The target is a BrnT family toxin from Alphaproteobacteria.

Target sequence: MGETDDFEWDDDKDAANRAKHGLPLRLGEFIFDGRLRLEPSFPRMVSGEPRYVAMADLAGRVILCVYVWRGRRGRLISVRRAHRSERRVFAQAIEGS

Starting antibody Fv, numbered sequentially along each chain: VH: QVQLKESGPGLVAPSQSLSITCTVSGFSLTDRNVHWVRQPPGKGLEWLGIIDYGGYKNYDSALMSRLSISKDNSKSQVFLKMNSLQSTDTAMYYCASSDLALGVSMAYWGQGTLVTVSA VL: DVLMTQTPLSLPVSLGDQASISCRSSQILPQGFGNTRLEWYLQKPGQSPKLLIYKASNRYSGVPDRFSGSGSGTDFTLKISGVEAEDLGVYYCFQSMYPPLTFGGGTQLEIK

Backbone model:
């Protein structure tokens, strides 16, 4: 179990995320460091639990995370590069604001 | 500029189905979520459901067996269907869109359309 | 489902008064990252609702400084300093944290 003041993650899921997406789950913390981010205003239900999505530009790449709430911490479930359709949504939201 | 406009049947008989169309302009339905909200006369606001920019849907728990939300991105239209209408479904029906950049649920609202369910 | 309870149901004020409206949720709304998904809406007579406050305390574009939102956990407050005639109507809190999304019952702000 990895954790910081504001985030936590499962070590087995971190290993799986690194294998599948080439990124550590902890990278998701930087989406929330005060930079401009897009957060869909509606959590999607997965197995009876609301899952939240956030994405932001991290060093020129749009990175997306999926997280759930565990008390005061966000539990990072998945971190990946945004797909082309998601990058388009991110760019349009930024341009429209 | 962002605009939403609801178009519905006005008067509907009990046990029939309701269909309302929300026509949007000033944004693409692939870029924002759309919520449906109703308000019975003299009463408060009731959230009915959402269709998000990617097409995922969620509904009020009590109404989910009777509600369906869908959209046609190319026509800029969102559809609300409700089956088995009762007099308690008489309400003003609104559609409203999100502002994804700010994480705001319902930044822009239509003017609403009144639906009366009467025998 | 998360129940949102507003008090008072009716709030008579004189113009220029401070008004305070309470909203209590039946579950804790997480507050990490400034992301408590609690919103306030005003519906003036004969109009569609308008967004005032998002994420518990942020004023939406064009909302006057006399409106302020605060609170965390289960207790949230909307304050209006120096009530003006254009502020009269029904105020609703709304949680967008836990589906199904839910409104409070409303608080009618009216002249004494």
């Amino acid at each position: 179990m990895g954790e910081t003041d504001d985030f936590e993650w499962d070590d087995d899921k971190d290993a799986a995320n690194r294998a599948k997406h080439g990124l550590p789950l902890r990278l998701g913390e930087f989406i929330f460091d005060g930079r401009l981010r897009l957060e869909p205003s509606f959590p999607r239900m997965v197995s009876g639990e609301p899952r939240y999505v956030a994405m932001a530009d991290l060093a020129g790449r749009v990175i997306l995370c999926v997280y759930v709430w565990r008390g005061r911490r966000g539990r990072l479930i998945s971190v990946r590069r945004a797909h082309r359709s998601e990058r388009r949504v991110f760019a349009q939201a930024i341009e429209g604001s | 500029q962002v605009q939403l406009k609801e178009s519905g049947p006005g008067l509907v008989a009990p046990s029939q189905s309701l269909s309302i169309t929300c026509t949007v302009s000033g944004f693409s339905l692939t870029d924002r979520n759309v919520h449906w909200v109703r308000q019975p006369p003299g009463k408060g606001l009731e959230w009915l459901g959402i269709i998000d920019y990617g097409g995922y849907k969620n509904y009020d728990s009590a109404l989910m067996s009777r509600l369906s939300i869908s959209k046609d991105n190319s026509k800029s239209q969102v559809f609300l269907k409700m089956n088995s209408l009762q007099s308690t479904d008489t309400a003003m029906y609104y559609c409203a869109s999100s502002d994804l950049a700010l994480g705001v649920s319902m930044a822009y609202w239509g003017q609403g359309t009144l639906v009366t369910v009467s025998a | 489902d998360v129940l949102m309870t507003q008090t008072p149901l009716s709030l008579p004020v004189s113009l220029g008064d401070q008004a305070s409206i309470s909203c209590r949720s039946s579950q804790i709304l997480p507050q990490g990252f400034g992301n408590t998904r609690l919103e306030w809406y005003l519906q003036k007579p004969g109009q569609s609702p308008k967004l005032l406050i998002y994420k518990a305390s942020n004023r939406y574009s064009g909302v006057p400084d006399r409106f302020s939102g605060s609170g965390s956990g289960t207790d949230f407050t909307l304050k209006i300093s120096g009530v003006e005639a254009e502020d009269l109507g029904v105020y609703y809190c709304f949680q967008s944290m836990y589906p199904p999304l839910t409104f409070g019952g409303g608080t009618q702000l009216e002249i004494k």

All structures and binding effects described here are predicted by computation, and none has been measured.

## Design 1: light 32

Mutating light glycine 32 to lysine in CDR-L1 increases predicted affinity over the starting antibody. Glycine only grazes target Trp69. Lysine lies against that ring, forms a salt bridge with target Asp6 and hydrogen-bonds to the backbone of target Arg72. These gains apparently outweigh the nearby positive charge of Arg72. This design becomes the template, the best so far, on which further mutations are made and judged.

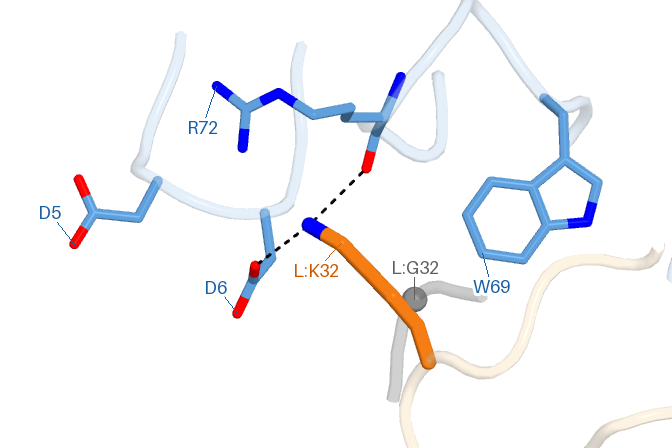
Light glycine 32 (old side chain, gray) to lysine (new, orange), with target Asp6, Trp69 and Arg72 in blue. Only one of the repeated predictions is pictured each time, with dashes for its possible hydrogen bonds; the discussion ignores those that don't recur across predictions.

## Design 2: light 32

With light lysine 32 changed to serine, the antibody is predicted to bind more weakly. The salt bridge and backbone hydrogen bond disappear, and target Trp69 is again scarcely touched. Serine, like glycine, seems too short to reach this surface, so lysine stays.

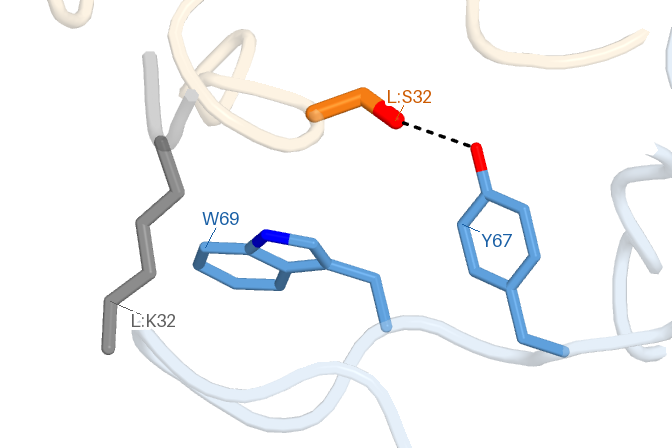
Light lysine 32 to serine, overlaid near target Tyr67 and Trp69.

## Design 3: light 37

Changing light arginine 37 to tyrosine in CDR-L1 decreases predicted affinity. Arginine pairs with target Glu39, hydrogen-bonds to the backbone of target Pro40 and Ser41, and rests on target Tyr52. Tyrosine contacts only Glu39, and its neutral hydroxyl is probably a poor substitute for a charged group with several hydrogen-bond donors. The template keeps arginine.

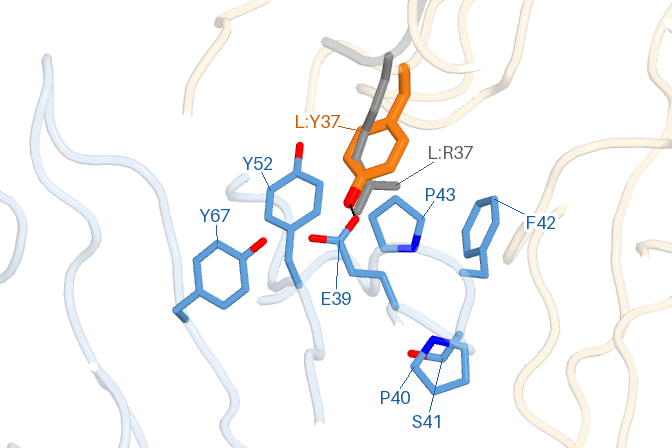
Light arginine 37 to tyrosine, with target Glu39, Pro40, Ser41 and Tyr52.

## Design 4: heavy 54

Heavy glycine 54 to glutamate, in CDR-H2, leaves predicted affinity about the same. Glycine hardly meets target Arg44, whereas glutamate forms a salt bridge with it but also approaches the negative charge of target Glu86. Attraction and repulsion may cancel, and the mutation is not kept.

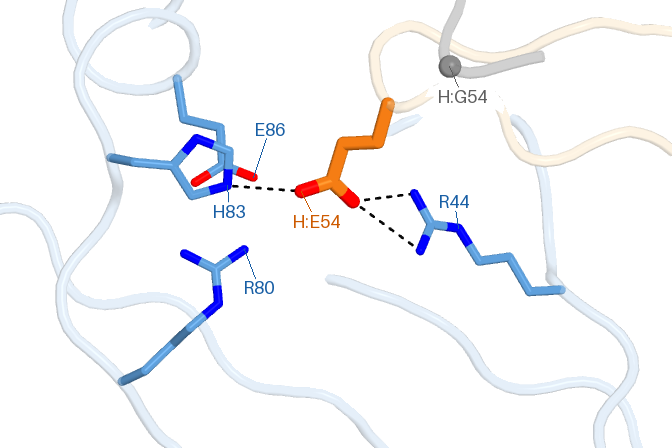
Heavy glycine 54 to glutamate, near target Arg44 and Glu86.

## Design 5: light 96

Light serine 96 to valine, in CDR-L3, is predicted to bind much as the template does. Either side chain merely brushes target Ser41 and Pro43, so serine stays. A hydrogen bond from the heavy Val104 backbone to target Ser41 vanishes here, as in the preceding three designs, and therefore says little about their differing outcomes.

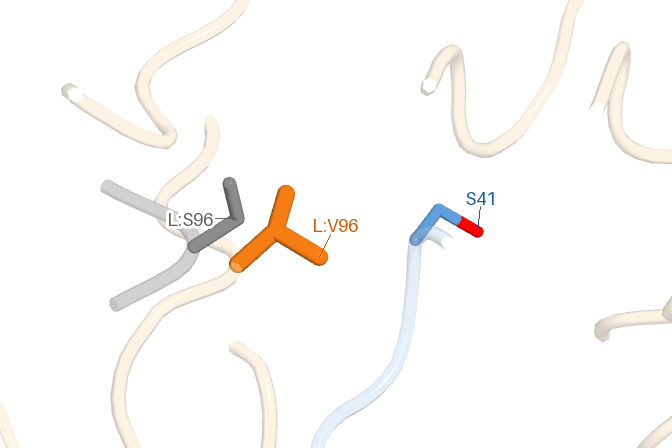
Light serine 96 to valine, beside target Ser41.

## Design 6: light 30

Replacing light proline 30 with arginine in CDR-L1 has little effect on predicted affinity. Proline rests on target Trp69, while arginine finds no lasting partner. New hydrogen bonds from heavy Asp52 to target Ser41 and from heavy Tyr53 to target Glu86 may compensate, or the proline contact may matter little. Proline is retained.

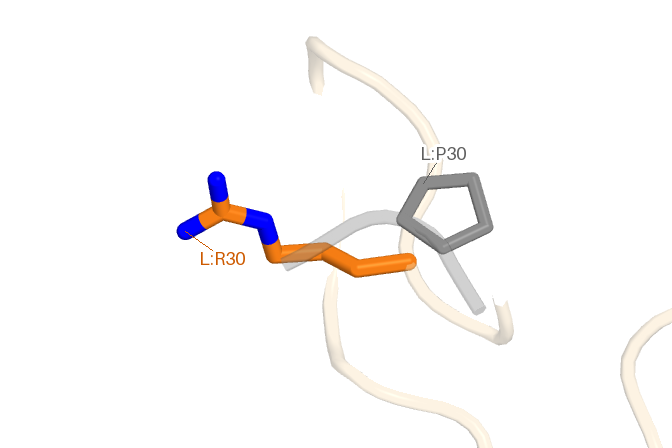
Light proline 30 to arginine, overlaid, with no target residue near enough to show.

## Design 7: light 33

When light phenylalanine 33 in CDR-L1 becomes leucine, the design is predicted to bind worse. Both residues touch the target's aromatic cluster of Phe7, Phe32 and Trp69, but leucine loses the contact with target Asp6 and a backbone hydrogen bond to target Arg37. A broad, flat ring probably fits this patch better, and phenylalanine stays.

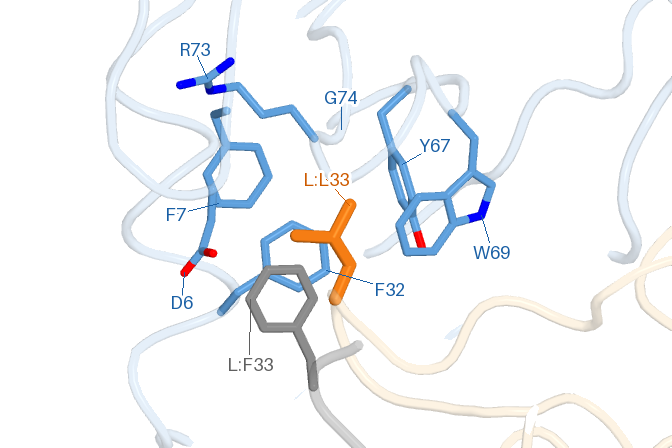
Light phenylalanine 33 to leucine, overlaid among target Asp6, Phe7, Phe32 and Trp69.

## Design 8: heavy 52 and 103, light 101

Together, heavy aspartate 52 to asparagine, heavy glycine 103 to lysine and light leucine 101 to phenylalanine sharply decrease predicted affinity. No reliable bound arrangement emerges. In the template, heavy Asp52 pairs with target Arg44, heavy Gly103 skims target Glu39 and Ser41, and light Leu101 touches target Phe42. Lost charge or crowding could be responsible, but no single mutation can be blamed. All three are dropped.

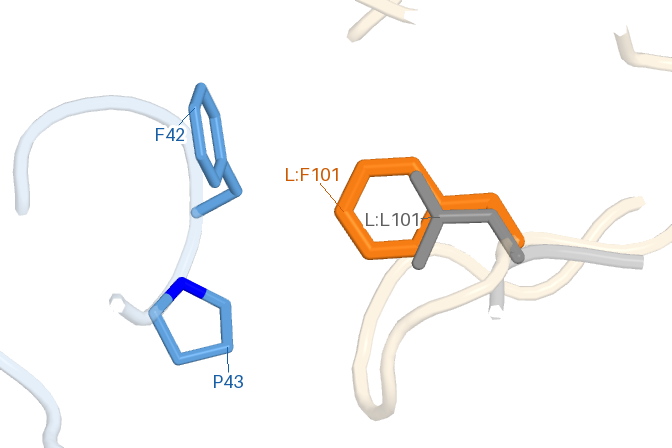
Light leucine 101 to phenylalanine, near target Phe42 and Pro43.

## Design 9: heavy 50

The mutation of heavy isoleucine 50 to alanine in CDR-H2 gives a design predicted to bind more tightly. Alanine still touches target Phe42, while heavy Asn33 gains a hydrogen bond to the target Pro40 backbone, heavy Asp52 one to target Ser41, and heavy Thr30 one to target Arg88. The smaller side chain may let the target loop settle more comfortably against the heavy chain. This is the new template.

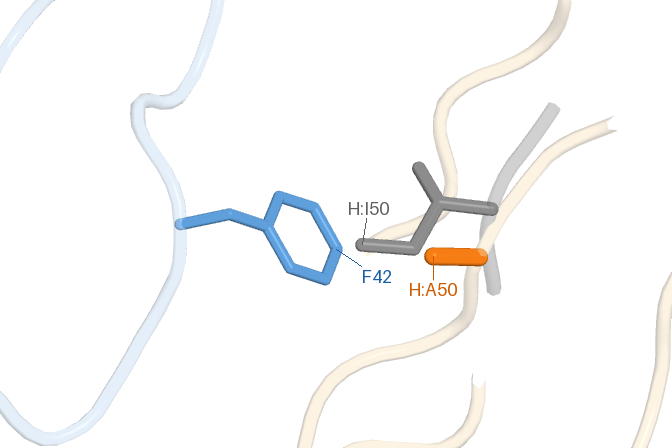
Heavy isoleucine 50 to alanine, against target Phe42.

## Design 10: heavy 100, light 32 and 98

Combining heavy leucine 100 to valine, light lysine 32 to tryptophan and light tyrosine 98 to histidine increases predicted affinity. In CDR-H3, leucine only grazes target Ala93, whereas valine nestles against target Leu38, Pro40 and Val89. Tryptophan gives up lysine's salt bridge but spreads across target Phe7, Tyr67, Trp69, Arg73 and Gly74, while light Phe33 leaves Trp69. In CDR-L3, histidine keeps tyrosine's contact with target Pro50 and adds target Met45.

Broader packing plausibly explains the gain, although the individual contributions cannot be separated. All three mutations enter the template.

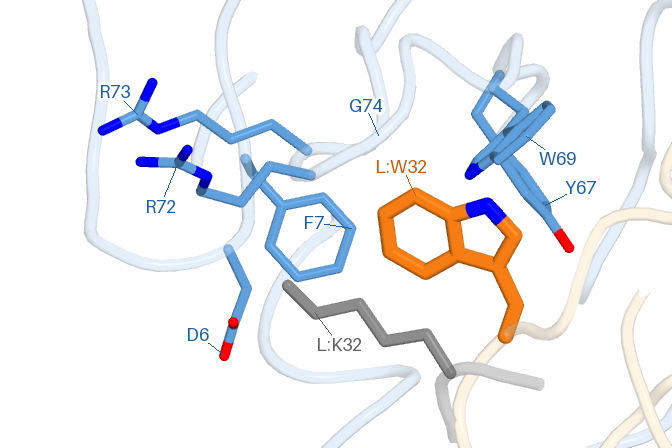
Light lysine 32 to tryptophan, with target Asp6, Phe7, Tyr67, Trp69, Arg73 and Gly74.

## Design 11: heavy 53

With heavy tyrosine 53 mutated to aspartate in CDR-H2, the antibody is predicted to bind far more weakly. Tyrosine lies across target Pro40, Ser41 and Glu86 and hydrogen-bonds to the glutamate. Aspartate holds none of these contacts, and the three heavy-chain hydrogen bonds gained in design 9 disappear. A short, negative side chain seems ill suited to covering a proline beside an acid. Tyrosine stays.

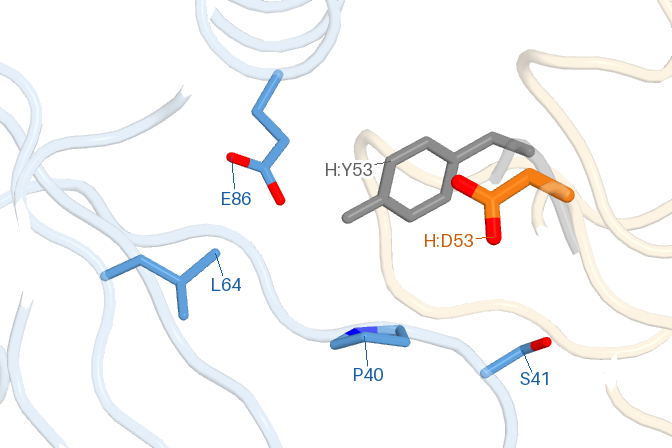
Heavy tyrosine 53 to aspartate, near target Pro40, Ser41 and Glu86.

## Design 12: heavy 56

Predicted affinity is essentially unchanged by heavy tyrosine 56 to phenylalanine in CDR-H2. Both rings lie against target Phe42 and Arg44, suggesting that the hydroxyl contributes little. The template is left as it is.

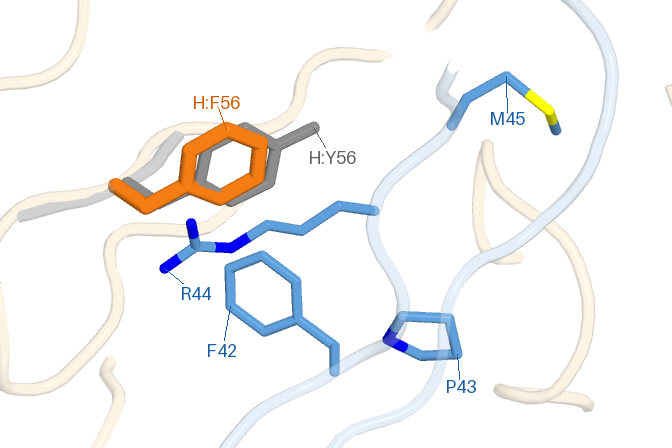
Heavy tyrosine 56 to phenylalanine, beside target Phe42 and Arg44.

## Design 13: heavy 33 and 50, light 30

A design carrying heavy asparagine 33 to aspartate, heavy alanine 50 to leucine and light proline 30 to leucine is predicted to bind much worse. Its position on the target is too uncertain to assign contacts. In the template, both heavy residues touch target Phe42, heavy Asn33 bonds to the target Pro40 backbone, and light Pro30 meets target Trp69. Added charge or bulk near Phe42 could be at fault, and none of the mutations is kept.

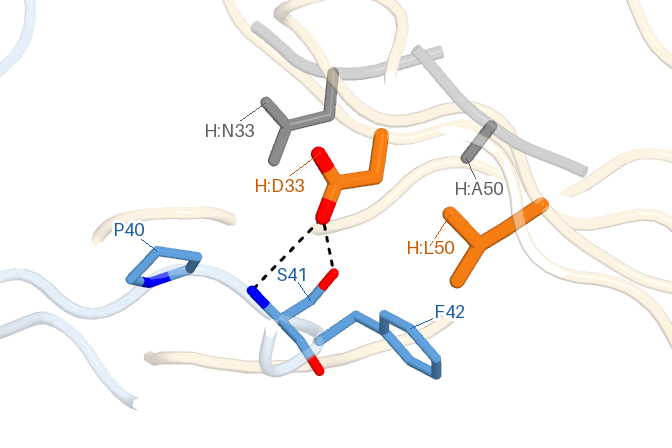
Heavy asparagine 33 to aspartate and heavy alanine 50 to leucine, near target Pro40, Ser41 and Phe42.

## Design 14: heavy 33

On its own, heavy asparagine 33 to aspartate in CDR-H1 greatly decreases predicted affinity. Aspartate still touches target Phe42 but trades the hydrogen bond to the target Pro40 backbone for bonds to target Ser41, which loses its contacts with heavy Asp52 and Tyr53. The contacts alone hardly explain so large a drop; burying a charge without a positive partner may be the cost. This mutation could suffice to explain design 13, and asparagine stays.

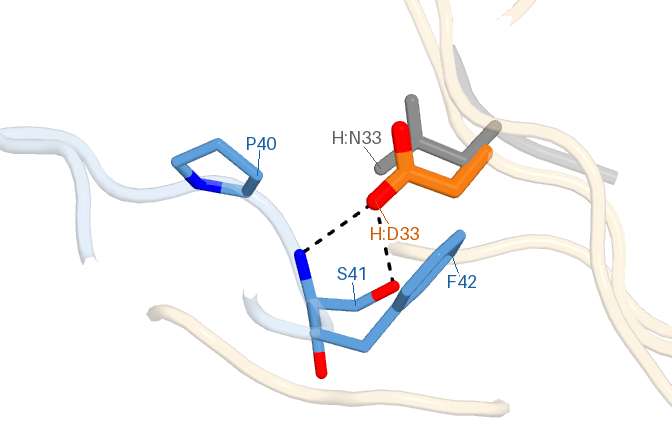
Heavy asparagine 33 to aspartate, with target Pro40, Ser41 and Phe42.

## Design 15: heavy 30 and 100, light 96

Heavy threonine 30 to isoleucine, heavy valine 100 to tyrosine and light serine 96 to tyrosine together leave predicted affinity roughly level. Isoleucine replaces a hydrogen bond to target Arg88 with packing. Heavy Tyr100 leaves valine's hydrophobic patch for target Ala93, Gly96 and Ser97, and light Tyr96 reaches target Ser41, beyond serine's glancing contact with target Pro43. Heavy Leu102 gains hydrogen bonds to target Ser41 as heavy Asp52 loses its own. Gains and losses appear to balance, and the template stands.

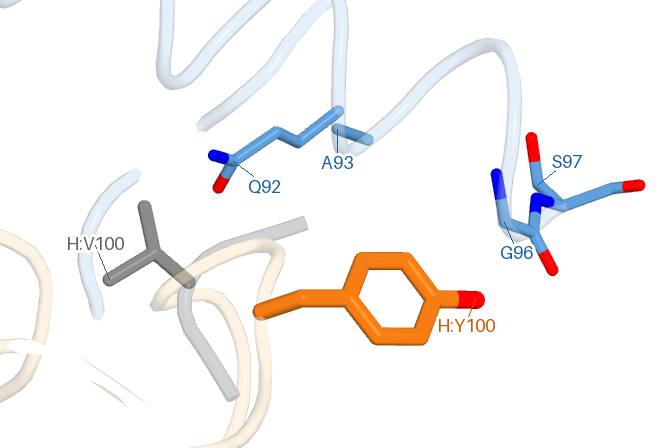
Heavy valine 100 to tyrosine, overlaid near target Ala93, Gly96 and Ser97.

## Design 16: heavy 52

Mutating heavy aspartate 52 to leucine in CDR-H2 yields a design predicted to bind more weakly. Leucine preserves the packing against target Ser41 and Phe42 but cannot hydrogen-bond to the serine. Contacts around Phe42 also shift, with heavy Tyr56 losing its hold. The site appears to prefer a small polar partner, so aspartate remains.

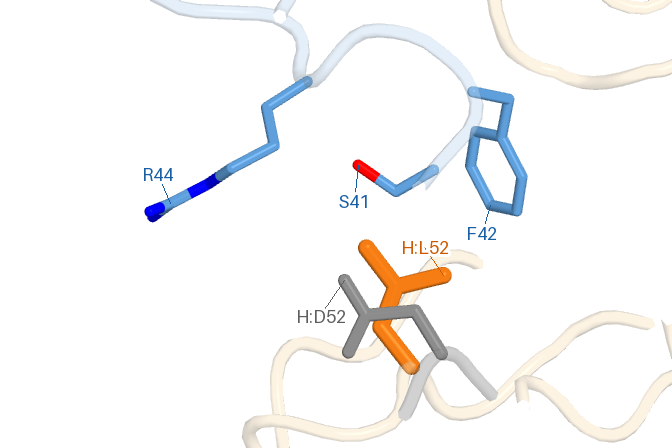
Heavy aspartate 52 to leucine, near target Ser41, Phe42 and Arg44.

## Design 17: light 33

Light phenylalanine 33 to tryptophan is predicted to bind about as well as the template. Tryptophan keeps the contacts with target Phe7 and Phe32, loses target Asp6 and gains a backbone hydrogen bond to target Arg37. Alongside the leucine result, this suggests that aromatic character matters more than ring size. Phenylalanine is kept.

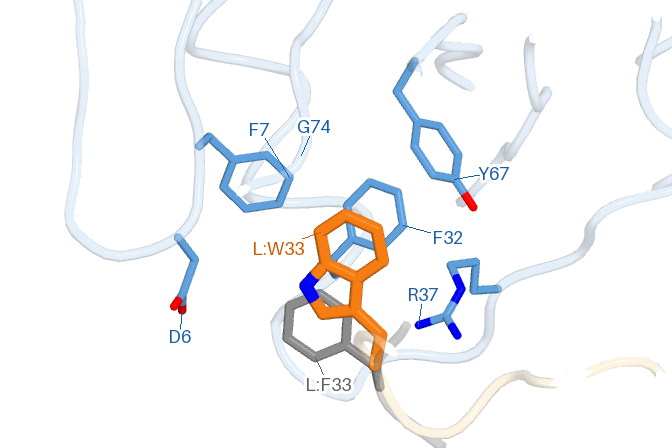
Light phenylalanine 33 to tryptophan, among target Asp6, Phe7, Phe32 and Arg37.

## What the predictions favor

The best overall is design 10, predicted to bind far more tightly than the starting antibody, with a confidently modelled interface. It differs from the start by heavy Ala50 and Val100 and light Trp32 and His98.

Final sequence: VH: QVQLKESGPGLVAPSQSLSITCTVSGFSLTDRNVHWVRQPPGKGLEWLGAIDYGGYKNYDSALMSRLSISKDNSKSQVFLKMNSLQSTDTAMYYCASSDVALGVSMAYWGQGTLVTVSA VL: DVLMTQTPLSLPVSLGDQASISCRSSQILPQWFGNTRLEWYLQKPGQSPKLLIYKASNRYSGVPDRFSGSGSGTDFTLKISGVEAEDLGVYYCFQSMHPPLTFGGGTQLEIK

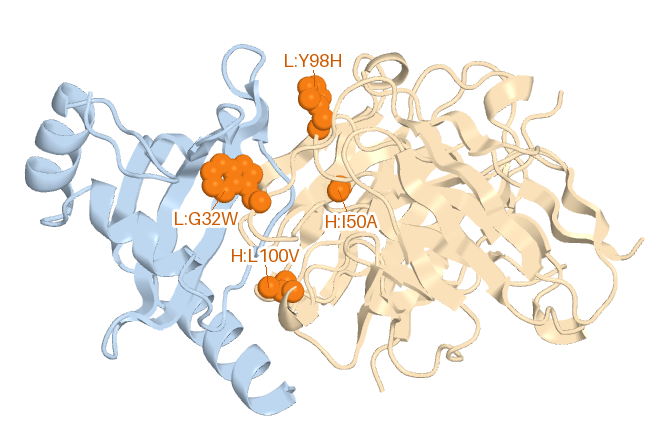
The final complex, with the target pale blue, the antibody pale orange and the mutated side chains as orange spheres.

The predictions favor a close fit around the target loop from Glu39 to Phe42. The preferred partners are a positive arginine at light 37, a neutral asparagine at heavy 33, a small residue at heavy 50, a hydrogen-bonding aspartate at heavy 52 and a tyrosine at heavy 53 that also reaches target Glu86.

At the target's aromatic patch around Phe7, Phe32 and Trp69, they favor a ring at light 33 and a long or large side chain at light 32. Tryptophan there, like heavy Val100 and light His98, is supported only in combination. Heavy 54 and 56 and light 30 and 96 tolerate the substitutions tried.

The changes to avoid are negative charge at heavy 33 or 53, a hydrophobic replacement at heavy 52, loss of the charge at light 37, and smaller side chains at light 32 or 33.